Nanobody mutations against a RelE/ParE family toxin

The target is a type II toxin-antitoxin system toxin of the RelE/ParE family, from Actinomycetes, and the sequence may cover just one domain. The binding site is a stretch of strands and loops offering hydrophobic, aromatic and positively charged side chains.

Target sequence: MSDWTWEYNPDADNVVGDLPDLHRRDVEDLARRIAEAVGVRRIGHPFDIQESASGVKTHAEGSVMIWYQEDYRDDVVLILRVQHYLAPAAAPDRED

Starting nanobody (VHH): QVQLQESGGGLVQPGGSLRLSCAASGSISSFDALGWYRQAPGKQREQVATIFNNGATVYADSVKGRFTISRDNAKNTVYLQMNSLKPEDTAVYYCNADRWSLRRGETNSWGQGTQVTVSS

Folding the sequences together gives this model.
């Protein structure tokens, strides 16, 4: 059984470099779940040389959207872009 | 490039309602996310509500339960229903459409904004 993994493409700095660490952890948990789901869906699916990757797919969860691609040659989910669609509410200034 | 035009703003008393519309010059069904933002004087622009291509919605905590985002793909229009308006909702409201692709990267379209004023 193929073990699907995930990775940032081109790299983490380009995809999530502007995200706080807490938000990056949430993205990476989501990426792992996407890769697991793809791996289950692809069980028994032979590699097709004419379709080495999916088109761009999206996954929205909470306030985050992830754009990704399924790479069937390497059994990897490529995380292409991450966007947060809500800013956190501003903290009160009484916090020091 | 899609053009967005907001309408429906105005002056309203606290507790009142307004419905904002954002008309697009082209199809909105191909965008990944459609949203409303607002900017009050002296503040940074903030996100208010987003509707994703899968139909899921998300709201800023300050507007949850009072505001509802929706879309009508046949009319290429995004709506923001604003109920129980408060003075702190006073701002210019902007519509945004976000799409990303491998070929073009990020493509964001913004409207010109519509003023909402909540005052007694």
């Amino acid at each position: 059984m193929s073990d699907w993994t995930w990775e940032y493409n081109p790299d983490a700095d380009n995809v999530v470099g502007d995200l706080p660490d807490l938000h990056r952890r949430d993205v990476e948990d989501l990426a792992r779940r996407i890769a697991e789901a793809v791996g289950v869906r692809r069980i028994g699916h032979p590699f097709d040389i004419q379709e080495s990757a999916s088109g761009v797919k999206t996954h929205a969860e909470g306030s985050v959207m992830i754009w990704y691609q399924e790479d069937y040659r390497d059994d990897v989910v490529l995380i292409l872009r991450v966007q947060h669609y809500l800013a956190p509410a501003a903290a009160p200034d009484r916090e020091d | 490039q899609v053009q967005l035009q907001e309408s429906g703003g105005g002056l309203v008393q606290p507790g009142g309602s307004l419905r904002l519309s954002c008309a697009a010059s082209g199809s909105i069904s191909s965008f990944d996310a459609l949203g409303w933002y607002r900017q009050a004087p002296g503040k940074q622009r903030e996100q208010v509500a987003t509707i994703f291509n899968n139909g899921a919605t998300v709201y800023a905590d300050s507007v949850k339960g009072r505001f509802t985002i929706s879309r009508d793909n046949a009319k290429n229009t995004v709506y923001l229903q604003m109920n129980s308006l408060k003075p702190e909702d006073t701002a210019v409201y902007y519509c945004n459409a976000d799409r990303w692709s491998l070929r073009r990267g990020e493509t964001n379209s913004w409207g010109q904004g519509t003023q909402v004023t909540v005052s007694s």

Numbering is sequential along each chain and follows no antibody scheme. All structures and binding outcomes here are computed, and none is measured. Mutations are always in the binder, and each candidate is compared with the parent sequence, the best design so far.

1. The first candidate carries Asp32→His in CDR1 and Trp100→Phe in CDR3. Asp32 lies against target Met65 and Trp67, hydrogen bonding to the latter, while Trp100 touches target Val56, Trp67, Leu80 and Arg81. Predicted binding drops sharply, and the parent sequence stays. The binder cannot be placed reliably. Both mutations alter neighbours of target Trp67, but their effects cannot be separated here.

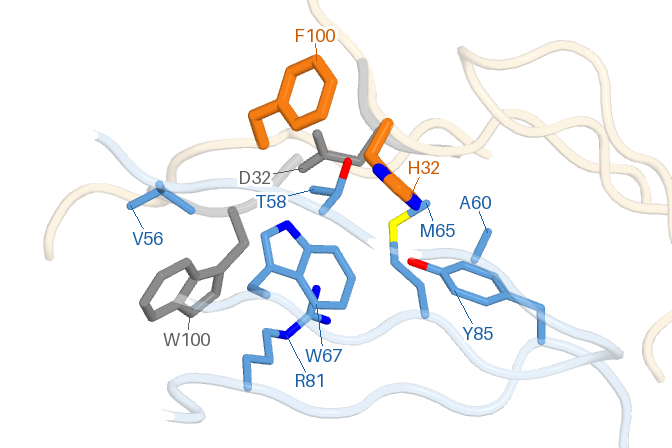
Asp32→His and Trp100→Phe near target Met65, Trp67 and Arg81, with old side chains gray, new ones orange and target residues blue. Each close-up shows one of several predicted models, with close polar atoms joined by dashes; the discussion ignores those that don't recur across predictions.

2. Leu102→Ser replaces a CDR3 side chain that rests on target Val56 and Leu80. Under this variant, interaction is predicted to be disfavoured, so it is set aside. Ser102 makes no lasting contact, and this candidate probably loses hydrophobic burial with nothing to compensate.

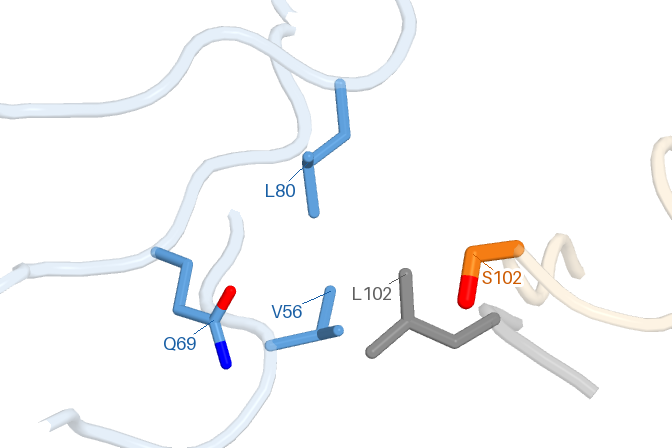
Leu102→Ser beside target Val56, Gln69 and Leu80.

3. This candidate combines Val58→Asn in CDR2 with Asp98→Arg and Glu106→Arg in CDR3. Val58 touches target Ser63 and Leu86. Both acids form salt bridges with target Arg81, and Asp98 also hydrogen bonds to target Tyr85. The set likely disfavors complex formation strongly and is dropped. No dependable binding geometry emerges. Two new positive charges beside Arg81 plausibly repel it, though no single mutation is isolated.

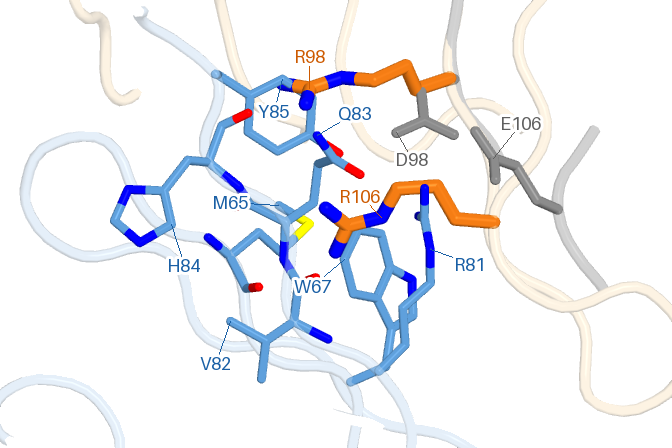
Asp98→Arg and Glu106→Arg near target Trp67, Arg81 and Tyr85.

4. Asp32→His now comes alone, at the position contacting target Met65 and Trp67. The predicted binding verdict is steady, and the parent sequence is kept. His32 preserves the hydrogen bond to Trp67 and trades Met65 for target Thr58, apparently an even exchange. This mutation alone therefore does not account for candidate 1.

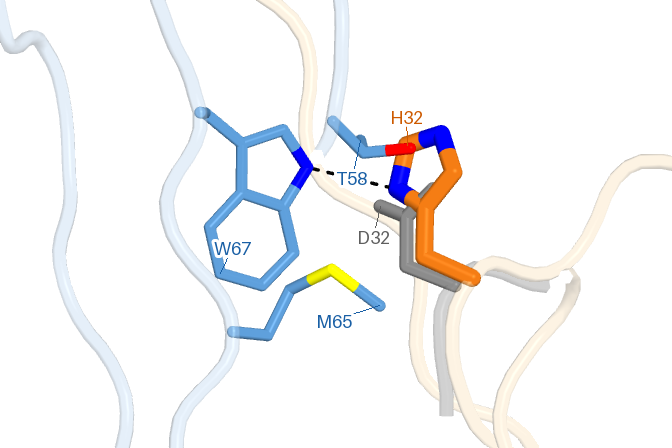
Asp32→His with target Thr58, Met65 and Trp67.

5. Trp100→Ile replaces the ring that spans target Val56, Trp67, Leu80 and Arg81. Predicted binding drops steeply, and the mutation is discarded. The modelled complex is too uncertain to give contacts. A branched aliphatic chain probably cannot supply the flat face that an aromatic ring offers Trp67 and Arg81.

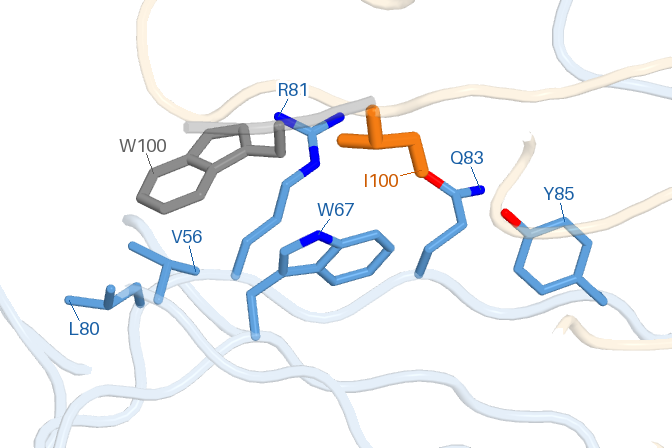
Trp100→Ile among target Val56, Trp67, Leu80 and Arg81.

6. Thr50→Asn and Val58→Ile in CDR2 accompany Leu102→Phe. Thr50 touches target Tyr85, Val58 touches target Ser63 and Leu86, and Leu102 touches target Val56 and Leu80. Interaction is expected to be disfavoured, leaving the parent sequence in place. Phe102 adds target Gln69 and binder Asp32 gains target Thr58. However, Asn50 only grazes Tyr85, Ile58 moves over to Tyr85, and the binder's framework Gln47 loses its hydrogen bond to the Leu86 backbone. A looser fit along that target loop may outweigh the gains.

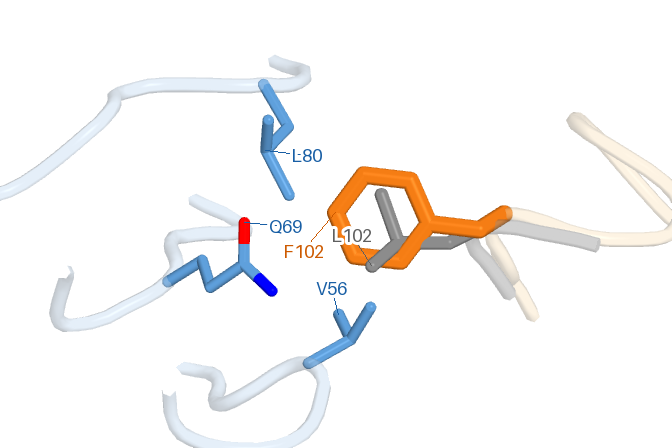
Leu102→Phe with target Val56, Gln69 and Leu80.

7. Thr50→Phe, Asn53→Asp and Tyr59→Met all fall in CDR2. Thr50 meets target Tyr85, Asn53 hydrogen bonds to target Thr58, and Tyr59 brushes target Leu86. Together they likely leave complex formation unaffected, and none is carried forward. Phe50 reaches both Tyr85 and Leu86, Asp53 keeps the hydrogen bond, and Met59 remains marginal. Preserving the original contacts may explain the tolerance.

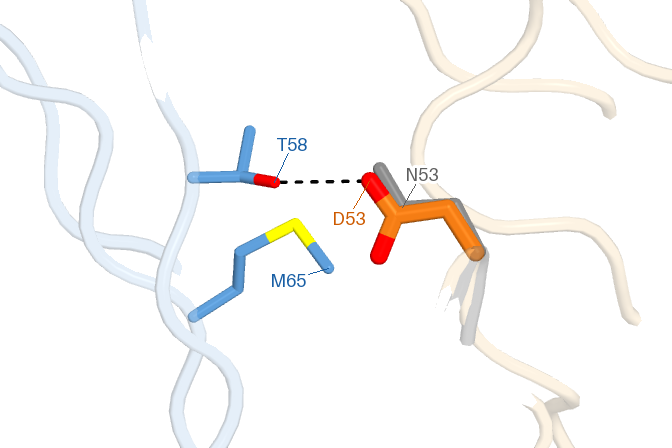
Asn53→Asp with target Thr58 and Met65.

8. Asp32→His is paired with its CDR1 neighbour Ala33→Val. Asp32 contacts target Met65 and Trp67, whereas Ala33 reaches only target Tyr85. The predicted binding verdict is improved, and this candidate becomes the parent sequence. His32 behaves as in candidate 4, while Val33 touches Met65, Trp67 and Tyr85. Since His32 alone is neutral, the gain points to valine, which probably fills the space between these three side chains.

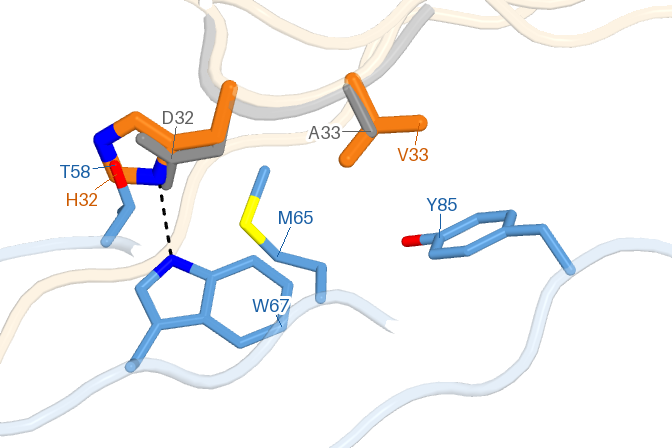
Asp32→His and Ala33→Val with target Thr58, Met65, Trp67 and Tyr85.

9. Asn54→Phe replaces a CDR2 residue that hydrogen bonds to the backbone of target Ala60. Predicted binding falls a long way, so Asn54 stays. The binder finds no convincing position on the target. Phenylalanine's side chain cannot make that bond, and its bulk may crowd the strand.

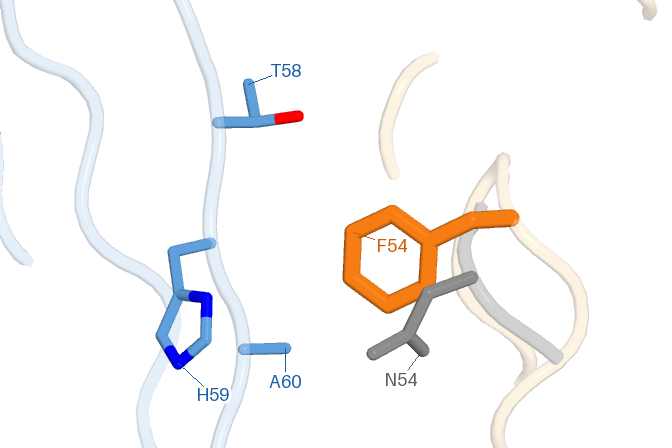
Asn54→Phe near target Thr58, His59 and Ala60.

10. Val33→Ser changes the residue lying among target Met65, Trp67 and Tyr85. Interaction is predicted to be strongly disfavoured, and Val33 is retained. The complex has no reliable arrangement. Alanine is tolerated here and valine does better, which suggests that a polar hydroxyl suits this largely nonpolar spot poorly.

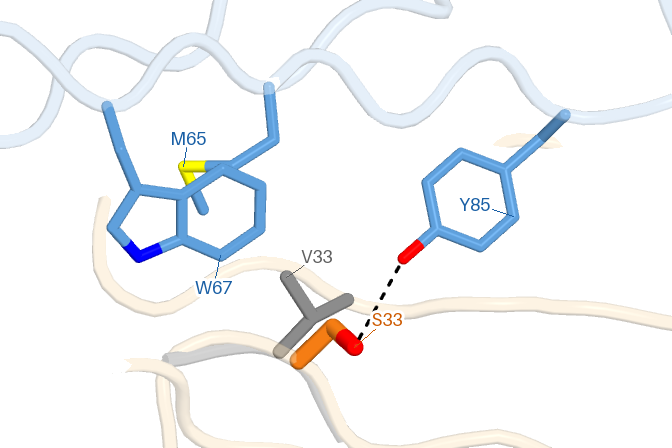
Val33→Ser among target Met65, Trp67 and Tyr85.

11. Phe52→Asp in CDR2 comes with Leu102→Ile. Phe52 covers target Ala60, Met65 and Tyr85, and Leu102 meets target Val56 and Leu80. The pair likely disfavors complex formation severely and is set aside. No trustworthy contacts can be read. Putting a charge on a hydrophobic patch is the more obvious suspect, but neither mutation is tested alone.

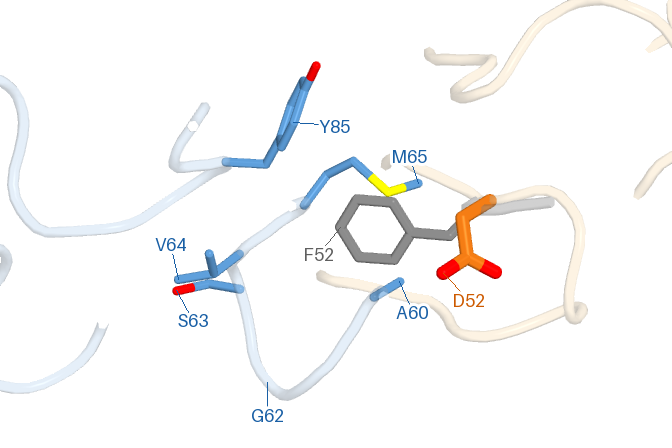
Phe52→Asp near target Ala60, Ser63, Met65 and Tyr85.

12. Glu106→Asp shortens an acid that lies along target Arg81 and forms a salt bridge with it. The predicted binding verdict is steady, and the parent sequence keeps Glu106. Asp106 loses the side-by-side contact but holds the salt bridge, so charge seems to matter more than length.

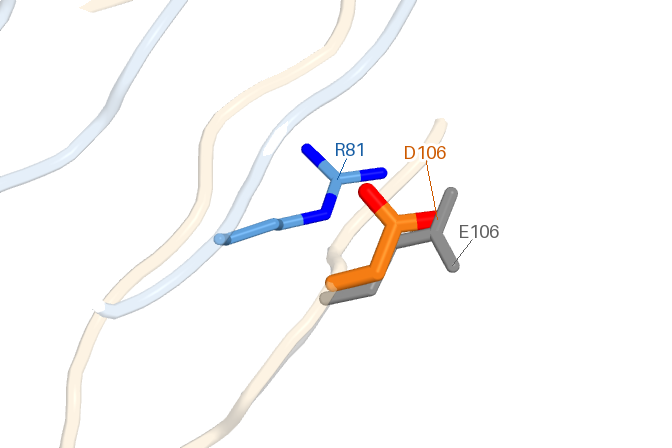
Glu106→Asp with target Arg81.

13. This candidate carries Val58→Phe, Tyr59→Asp and Leu102→Ala. Val58 touches target Ser63 and Leu86, Tyr59 skims Leu86, and Leu102 touches target Val56 and Leu80. Predicted binding drops heavily, and all three are discarded. The binder docks differently, with Phe58 now against target Val56, Thr58 and Trp67, while Asp59 and Ala102 make no consistent contact. The combination appears incompatible with the original fit.

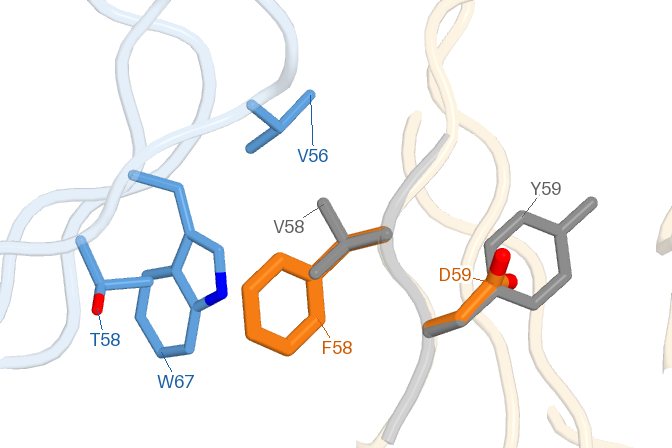
Val58→Phe and Tyr59→Asp with target Val56, Thr58 and Trp67.

14. Leu102→Ser returns, now in the parent sequence containing His32 and Val33, at the contact with target Val56 and Leu80. Interaction is expected to be strongly disfavoured, so Leu102 stays. Ser102 again has no stable partner, the binder shifts, and its Trp100 loses Val56. In this setting, leucine may help seat the neighbouring tryptophan.

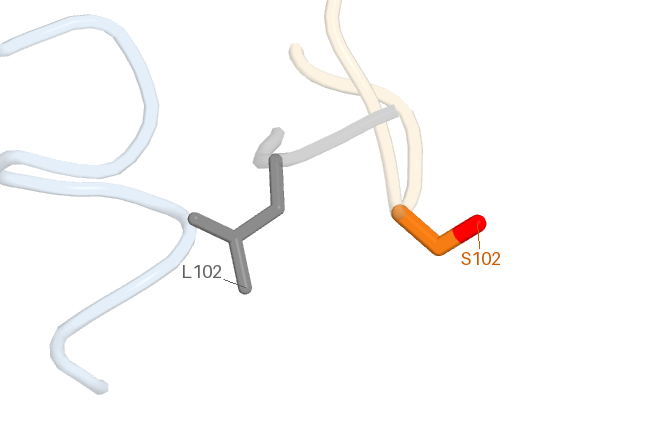
Close-up of Leu102→Ser in the binder.

15. Trp100→Phe, Leu102→Gly and Ser109→Lys all lie in CDR3. Trp100 contacts target Val56, Trp67, Leu80 and Arg81, Leu102 contacts Val56 and Leu80, and Ser109 has no regular partner. The combination likely favors complex formation and becomes the parent sequence. Phe100 keeps Trp67, Leu80 and Arg81, Gly102 only skims Val56, and Lys109 makes no lasting contact. These contacts do not explain the gain. Glycine might let the loop settle around the smaller ring, but no one mutation can be credited. Set against candidates 1, 2 and 14, the result suggests that positions 100 and 102 depend on their surroundings.

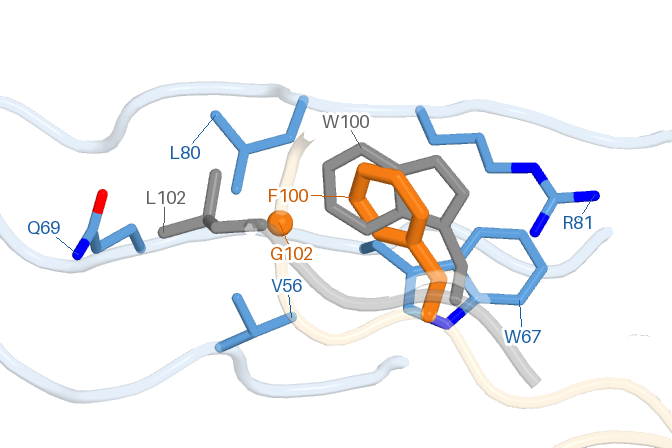
Trp100→Phe and Leu102→Gly near target Val56, Trp67, Leu80 and Arg81.

16. Asp98→Phe replaces a CDR3 acid that forms a salt bridge with target Arg81. The predicted binding verdict is improved, and the mutation is carried forward. Phe98 rests against target Trp67 and Arg81. Aromatic contact, possibly including a cation–π interaction, appears to outweigh the lost salt bridge, while binder Glu106 still gives Arg81 a charged partner.

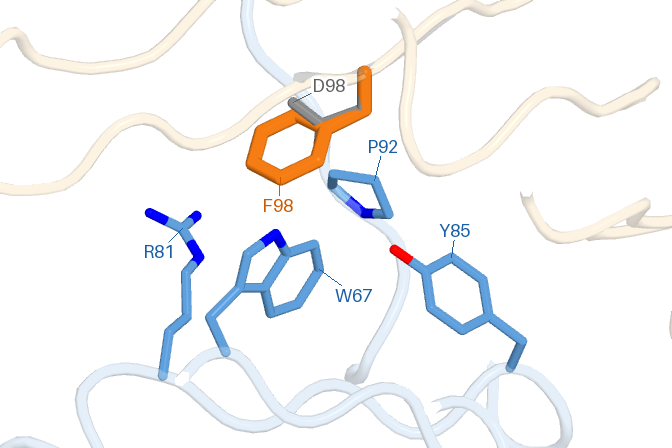
Asp98→Phe with target Trp67, Arg81 and Tyr85.

Candidate 16 is the best design overall, with a confidently modelled interface and far better predicted binding than the start. It carries Asp32→His, Ala33→Val, Asp98→Phe, Trp100→Phe, Leu102→Gly and Ser109→Lys.

Final sequence: QVQLQESGGGLVQPGGSLRLSCAASGSISSFHVLGWYRQAPGKQREQVATIFNNGATVYADSVKGRFTISRDNAKNTVYLQMNSLKPEDTAVYYCNAFRFSGRRGETNKWGQGTQVTVSS

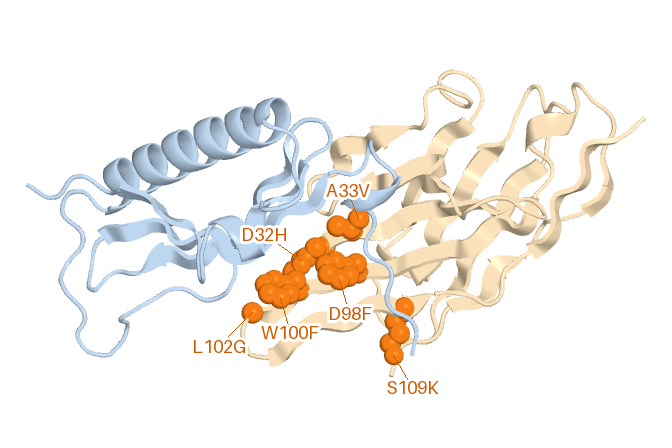
The whole final complex, with the target pale blue, the binder pale orange and side chains that differ from the start as orange spheres.

The predictions favor a binder that covers target Met65, Trp67 and Tyr85 with nonpolar side chains, supplied here by Val33 and Phe52. They also favor aromatic rings at binder positions 98 and 100, against target Trp67 and Arg81. An acid at binder position 106 complements Arg81, and in the final design Glu106 pairs with target Arg94 as well.

Around this core, the favored designs keep hydrogen bonds from binder position 32 (His or Asp) to target Trp67, from 53 (Asn or Asp) to target Thr58, and from Asn54 to the target Ala60 backbone. Binder Gln47 and Thr50 lie against target Tyr85, and Val58 against target Ser63. Position 102 depends on context, with leucine preferred to serine beside Trp100 and glycine accepted alongside Phe100 and Lys109.

The predictions argue against serine at 33 or 102, phenylalanine at 54 and isoleucine at 100. On evidence from combined mutations only, they also discourage a charge at 52 and arginines facing target Arg81.